Side-chain changes in a minibinder against a Croceimicrobium DUF1801 domain-containing protein

Target sequence: MNPVENFILKHKGAQQELLAFLHDHLKRAGLKPKIAYGIPMYYGKKWICYLKPNKDQSLDLSFTRANQFEDPTGLLEARGRRQISSIVLRDLETIPLEAIDQILDAALALDAKS

Starting binder, 81 residues: QSSERFRELRRRLRRIKDELYEIQERYGSGSEKYEEKDEYLAPMEAVYDIYFGDEDEDFDEAELEYIEKIVEEFEEIVANQ

This is the structural model for those sequences.
């Protein structure tokens, strides 16, 4: 059994639905998943992003090289971090997928230059 | 007890974060010190966010031991200068 899929099954409700959707979406974008520090991590040539469930049942989608590409959407928040920025997701019904894909495209373009 | 160990681990990692940020500001891109440490900045930020982003996390002893090993690895990285 895939460790990330096992991680996803341990969550419930909107959070599990977000995890499952984004896991599949990120894999289809060509990223390789693994568990590190107890959470799902996603790699191209380098570490691109990770998914962190929050206590309030939201989910952070976090980009590890956000200081090295321009966020075309303005939705990423650094929150005092210098490299990582995140977008907070509440559920699939409100997920800003087009914005996520714009950010992901920028991150993938950066990774291709690695 | 667990609370105190959690807060101590948070302080230790925050100290590492501040040191890595200071190295980045002082030496800038292109210095050997900056380049050597740059690859650890995102992992450190992630670990801080994952384990210490919520103030009321209730880790058991096994979890705190695992977190401490991670913090010790970062301390070694910073100390090896």
């Amino acid at each position: 059994m895939n460790p990330v899929e096992n991680f996803i099954l341990k969550h419930k409700g909107a959070q599990q639905e977000l995890l499952a959707f984004l896991h599949d979406h990120l894999k289809r974008a060509g990223l390789k998943p693994k568990i590190a520090y107890g959470i799902p991590m996603y790699y191209g040539k380098k570490w691109i992003c990770y998914l962190k469930p929050n206590k309030d049942q939201s989910l952070d989608l976090s980009f590890t090289r956000a200081n090295q590409f321009e966020d075309p959407t303005g939705l990423l928040e650094a929150r005092g971090r210098r490299q990582i920025s995140s977008i907070v997701l509440r559920d699939l019904e409100t997920i800003p997928l087009e914005a996520i894909d714009q950010i992901l495209d920028a991150a993938l373009a950066l990774d291709a230059k690695s | 007890q667990s609370s105190e160990r959690f807060r101590e681990l948070r302080r230790r990692l925050r100290r590492i974060k501040d040191e890595l940020y200071e190295i980045q500001e002082r030496y800038g891109s292109g210095s050997e010190k900056y380049e050597e440490k740059d690859e650890y900045l995102a992992p450190m930020e992630a670990v801080y966010d994952i384990y210490f982003g919520d103030e009321d996390e209730d880790f058991d002893e096994a979890e705190l031991e695992y977190i401490e090993k991670i913090v010790e690895e970062f301390e070694e990285i910073v100390a090896n200068q």

The site on the target combined aromatic and aliphatic side chains (Tyr37, Ile39, Trp47, Tyr50) with Lys52, Lys55 and a loop comprising Arg81, Arg82, Gln83 and Ile84. The binder met it mainly with helix 2, assisted by helices 1 and 3 and a loop. All structures and affinities described here are predictions, with no experimental measurements behind them. Below, target residues are labelled as such and all others belong to the binder. Each variant was made from the best design so far, its parent, and compared with it.

1. Asp38→Glu lengthened a helix 2 side chain that hydrogen-bonded to target Gln83. Predicted affinity rose, and this variant became the parent. Glu38 only grazed target Gln83, so the contacts did not explain the gain.

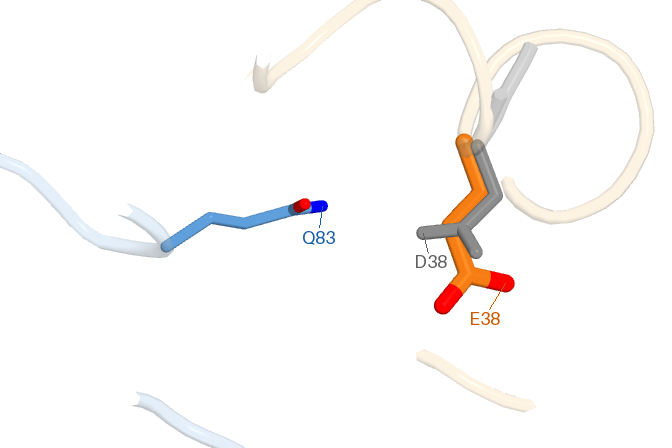
Asp38→Glu beside target Gln83, with the old side chain in gray, the new one in orange and the target in blue. These views use one predicted model apiece and draw its polar contacts as dashes; the text goes by what most predictions agree on, which may be fewer bonds.

2. Ile70→Phe put a ring on helix 3, where isoleucine rested against target Tyr37. The variant had lower predicted affinity. Phe70 kept that contact, and the Asp49 backbone gained a hydrogen bond to target Lys52. The larger side chain may have fitted less comfortably, though no lost contact showed this.

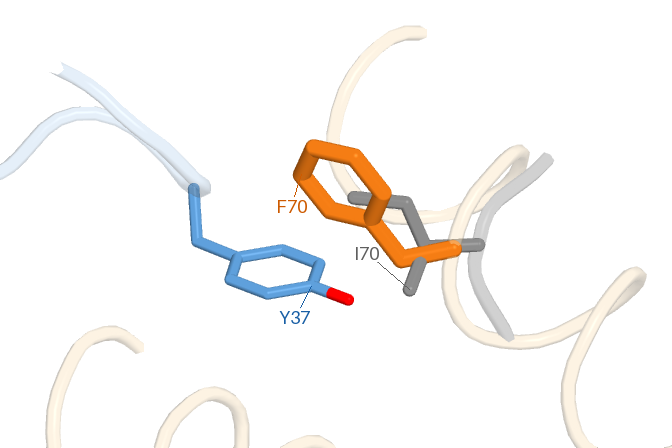
Ile70→Phe next to target Tyr37.

3. Leu41→Ile moved the branch point of a helix 2 side chain lying against target Gln83. Predicted affinity was essentially unchanged, and the parent stayed. Isoleucine made the same contact, suggesting that either shape served.

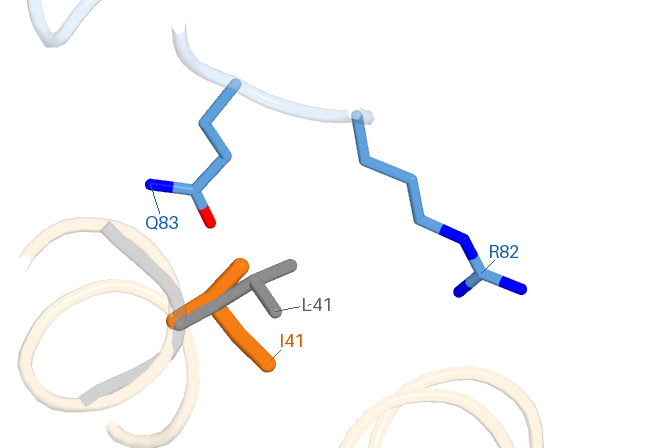
Leu41→Ile with target Arg82 and Gln83.

4. Tyr51→Leu replaced a helix 2 tyrosine that leaned on target Tyr37 and hydrogen-bonded to its backbone. Predicted affinity fell sharply. Leu51 made no lasting contact, and a new hydrogen bond from Asp54 to the backbone of target Lys55 did not compensate. Leucine lacks both the reach and the hydroxyl of tyrosine, which probably accounted for the loss.

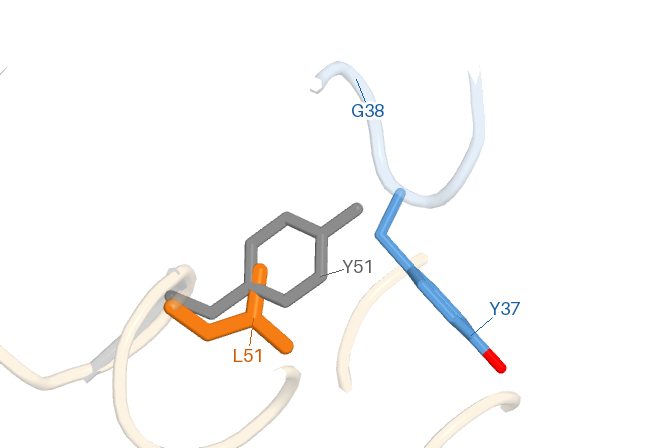
Tyr51→Leu with target Tyr37 and Gly38.

5. Tyr21→Gln/Ile50→Tyr altered two helices. Tyr21, on helix 1, lay against target Arg82 and hydrogen-bonded to it through its own backbone; Ile50, on helix 2, touched target Ile39. The result was much lower predicted affinity. Gln21 still contacted and hydrogen-bonded to the arginine, the binder's new Tyr50 spread across target Ile39, Pro40, Lys52 and Pro53, and Tyr66 reached target Tyr37 and Gly38. Asp49, however, lost its salt bridge to target Arg79. The interface may have shifted unfavorably, but neither change could be blamed alone.

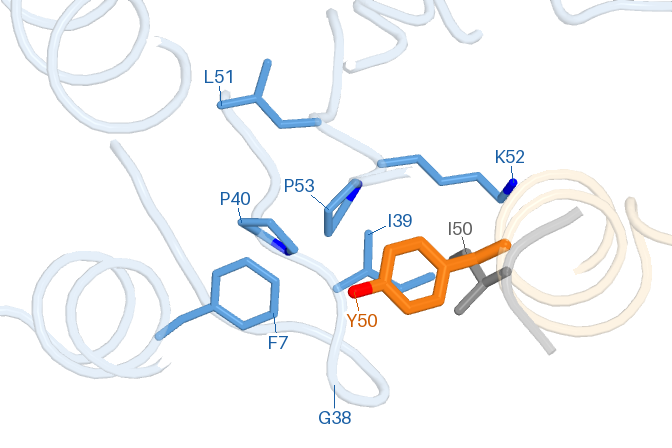
Ile50→Tyr among target residues including Ile39, Pro40, Lys52 and Pro53.

6. Ala46→Ile enlarged a helix 2 residue that sat against target Trp47 and Tyr50. Predicted affinity dropped steeply. Ile46 retained both neighbors and added target Met41 and Ile84. These extra contacts plausibly reflected crowding, with a branched side chain wedged into a space suited to a methyl group.

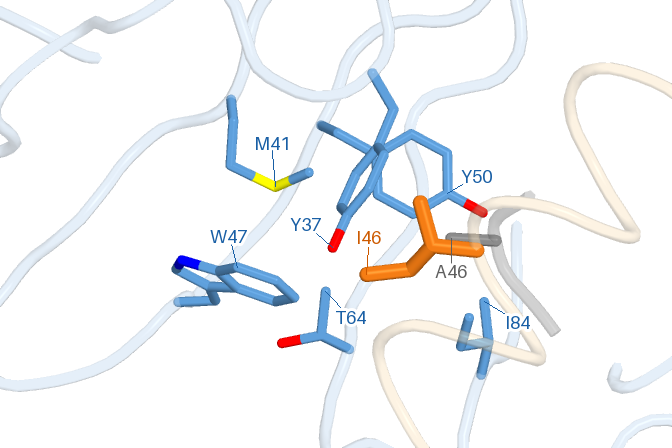
Ala46→Ile amid target residues including Met41, Trp47, Tyr50 and Ile84.

7. Arg14→Glu reversed a charge on helix 1, at a position with no persistent target contact. It made little difference to predicted affinity and was not kept. Glu14 also stayed clear of the target, presumably why the charge mattered little, although Ile50 picked up a contact with target Tyr37.

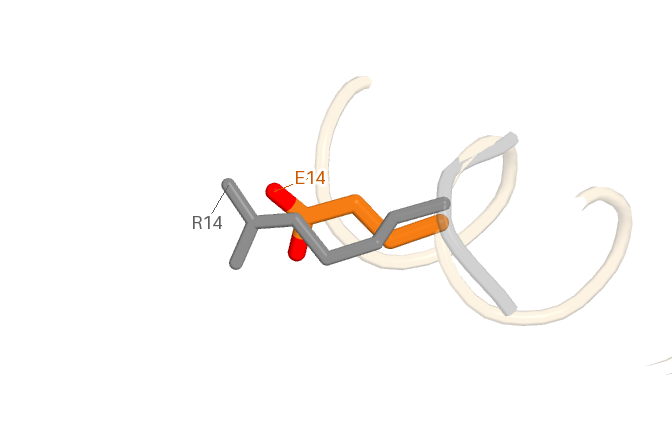
Arg14→Glu, with no target residue near enough to draw.

8. Glu25→Asp/Ala46→Ser changed a helix 1 glutamate that lay along target Arg82 in a salt bridge, together with the alanine facing target Trp47 and Tyr50. Predicted affinity came out lower. Asp25 kept the salt bridge but lost the packing, while Ser46 touched both rings. Either the shorter acid or a hydroxyl in nonpolar surroundings could have been responsible.

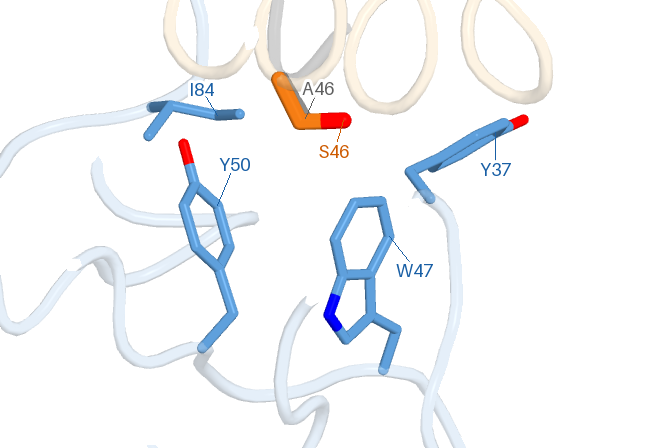
Ala46→Ser with target Tyr37, Trp47, Tyr50 and Ile84.

9. Tyr21→Phe/Glu25→Asp trimmed two side chains that met target Arg82. The pair lowered predicted affinity. Phe21 remained against the arginine without the backbone hydrogen bond, and Asp25 had no stable contact. A looser hold on target Arg82 was the likely cause, though this variant could not separate the two changes.

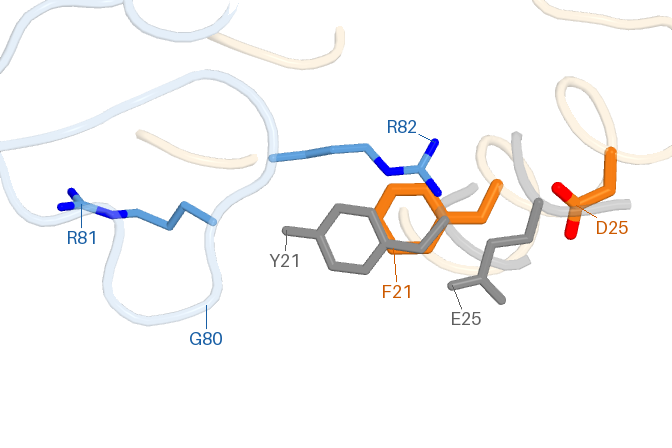
Tyr21→Phe/Glu25→Asp beside target Gly80, Arg81 and Arg82.

10. Glu38→Thr/Ile70→Ala shortened the residue that brushed target Gln83 and the one resting on target Tyr37. Predicted affinity was far below the parent's. Both contacts survived, Ile50 reached target Lys52, and Asp56 gained a salt bridge to target Lys55, so the contacts offered no explanation. Alanine may have left helix 3 underpacked, or β-branched threonine may have unsettled helix 2.

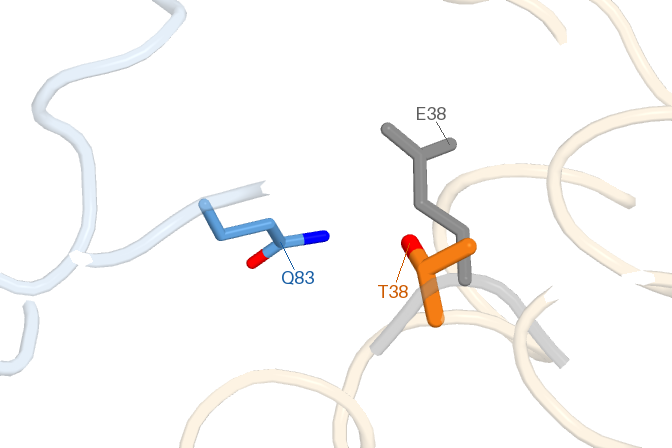
Glu38→Thr near target Gln83.

11. Tyr21→Glu placed an acid where the ring had lain against target Arg82. A large fall in predicted affinity followed. Yet Glu21 still touched the arginine and formed a salt bridge with it. An ion pair, which carries a cost in shedding water, was apparently a poor substitute for an aromatic face beside the guanidinium group.

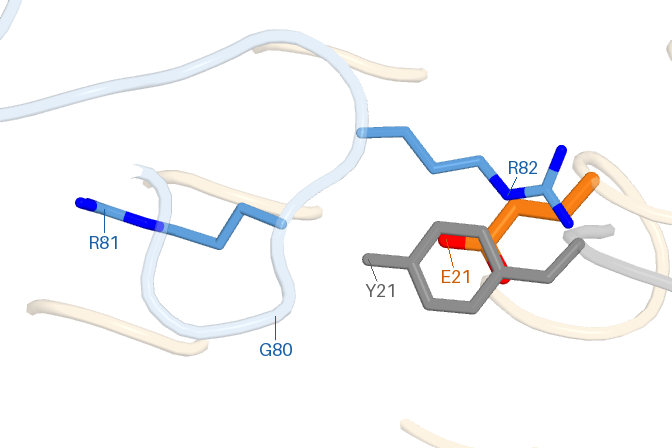
Tyr21→Glu with target Gly80, Arg81 and Arg82.

12. Ala42→Gln extended a helix 2 residue that touched target Gln83 and Ile84. Predicted affinity held about level, and the parent was retained. Gln42 reached target Trp47 and hydrogen-bonded to target Gln83, and Tyr66 met target Tyr37, but Glu25 lost its salt bridge to target Arg82. The gains and losses may have cancelled.

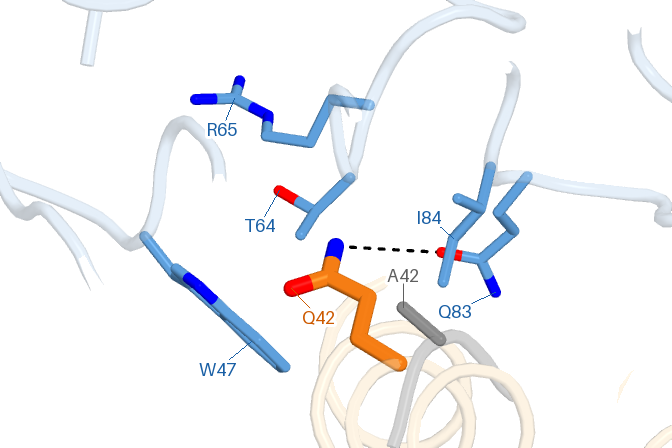
Ala42→Gln among target residues including Trp47, Gln83 and Ile84.

13. Gln24→Met/Pro43→Gln replaced a helix 1 glutamine hydrogen-bonded to target Arg82 and a helix 2 proline lying on target Trp47. Predicted affinity was higher, and both changes passed into the new parent. Met24 made only glancing contact with target Gln83, while Gln43 stayed on the tryptophan. Asp18 took over from Glu25 as the salt-bridge partner of target Arg82. Asp49 lost both its bridge to target Arg79 and its unfavorable proximity to target Asp60. Removing proline may have let helix 2 settle better, and reduced repulsion may have helped, but neither change was tested alone.

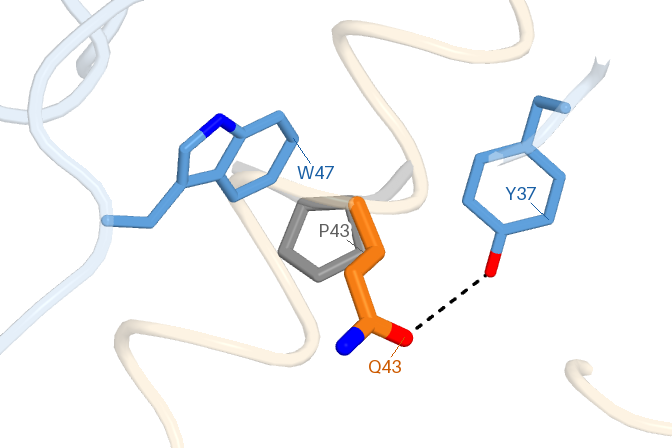
Pro43→Gln with target Tyr37 and Trp47.

14. Tyr21→Asp removed the ring that, in this parent, lay on target Arg82 without an accompanying backbone hydrogen bond. Predicted affinity declined. Asp21 touched the arginine and formed a salt bridge, while Asp18 lost its own. The binder seemed to have given up aromatic packing merely to exchange one ion pair for another.

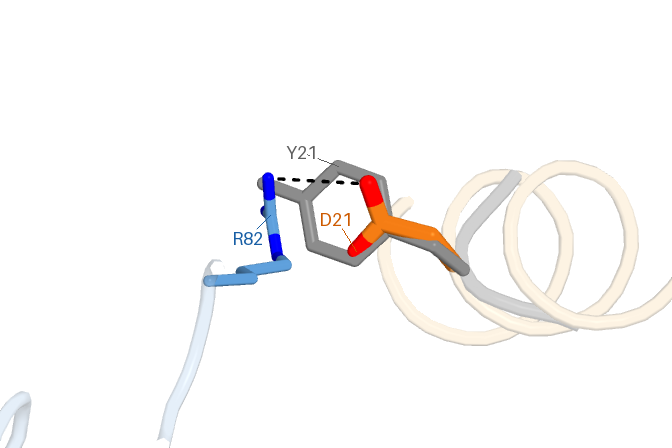
Tyr21→Asp beside target Arg82.

15. Tyr21→Phe took the hydroxyl off the same ring at target Arg82. The variant roughly matched the parent in predicted affinity, and tyrosine stayed. Phe21 preserved the contact, suggesting that the ring was what counted. This also pointed toward Glu25→Asp as the liability in variant 9, although that variant had a different parent.

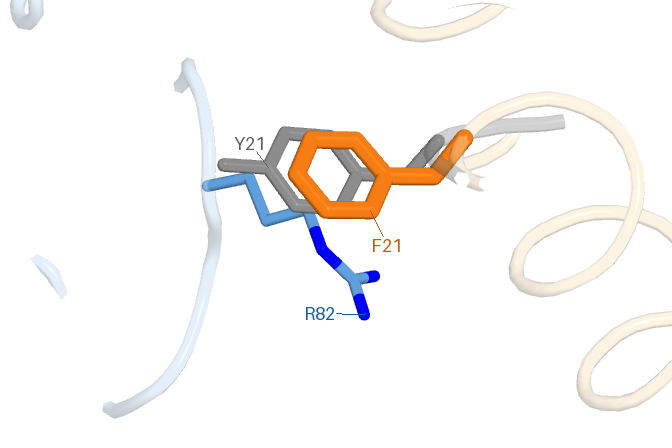
Tyr21→Phe beside target Arg82.

16. Glu45→Pro/Glu57→Lys changed two acids. Glu45, on helix 2, nestled against target residues Arg81 through Ile84 and hydrogen-bonded to the backbone of the last three; Glu57, in a loop, formed a salt bridge with target Lys55. Predicted affinity was much lower. Pro45 touched only target Gln83 and Ile84, without hydrogen bonds, and Lys57 had no consistent partner. Asp18 lost its bridge to target Arg82, and Glu38 traded hydrogen bonds to target Gln68 and Gln83 for a salt bridge to target Lys46. The lost backbone bonds, a proline within the helix and a positive charge near target Lys55 could each have contributed.

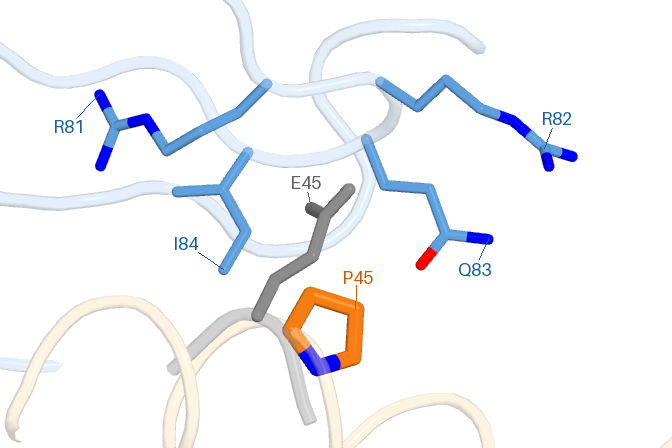
Glu45→Pro with target Arg81, Arg82, Gln83 and Ile84.

17. Leu41→Asp/Asp56→Asn replaced the leucine against target Gln83 and a loop aspartate that skimmed target Lys55. Predicted affinity went down, so the parent stood. Asp41 hydrogen-bonded to target Gln83 and paired with target Arg82, and Asn56 settled against target Lys55. Among other shifts, Asp18 lost its salt bridge and Asp49 again approached the like-charged target Asp60. Repulsion and lost nonpolar packing may have outweighed the new contacts, with each change's share unresolved.

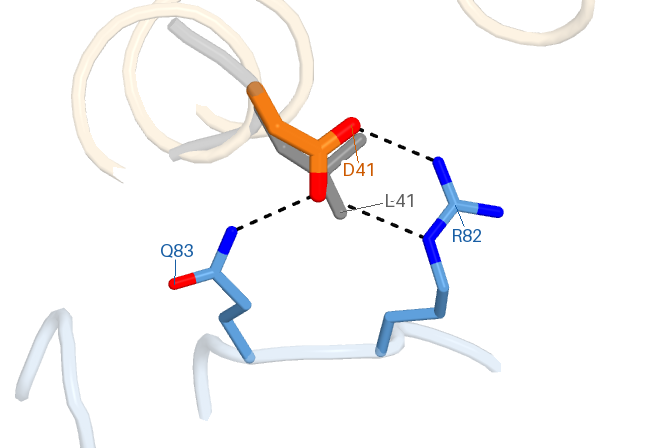
Leu41→Asp with target Arg82 and Gln83.

The best design was variant 13, carrying Gln24→Met/Asp38→Glu/Pro43→Gln. Its predicted affinity was far higher than the starting binder's, and its interface was modelled with confidence.

Final sequence: QSSERFRELRRRLRRIKDELYEIMERYGSGSEKYEEKEEYLAQMEAVYDIYFGDEDEDFDEAELEYIEKIVEEFEEIVANQ

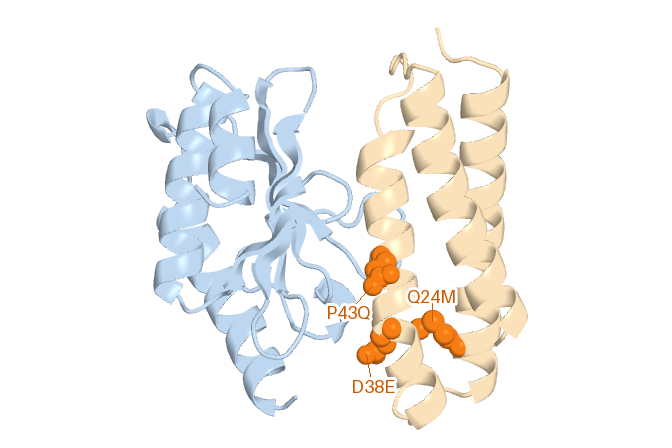
The final complex, with the target in pale blue, the binder in pale orange and the side chains that differ from the start as orange spheres.

Taken together, the predictions favored a binder whose helix 2 carried most of the interface. Glu45 bonded to the backbone of the target's Arg82–Ile84 segment, Asp49 paired with target Arg81, and Ile50 covered target Ile39, though their individual contributions were not isolated. Single changes gave firmer support to a small alanine at 46 against target Trp47 and Tyr50, and to tyrosine at 51 reaching the backbone of target Tyr37. On the other helices they favored an aromatic ring at 21 against target Arg82, and isoleucine over phenylalanine at 70. Glutamate was preferred to aspartate at 38, Met24 and Gln43 were favored as a pair, and either leucine or isoleucine served at 41.

The predictions argued against bulk at 46, leucine at 51 and acids at 21, and, less directly, against proline at 45. At this site, extra contacts or a new salt bridge often came with lower predicted affinity when they displaced a side chain that already fitted.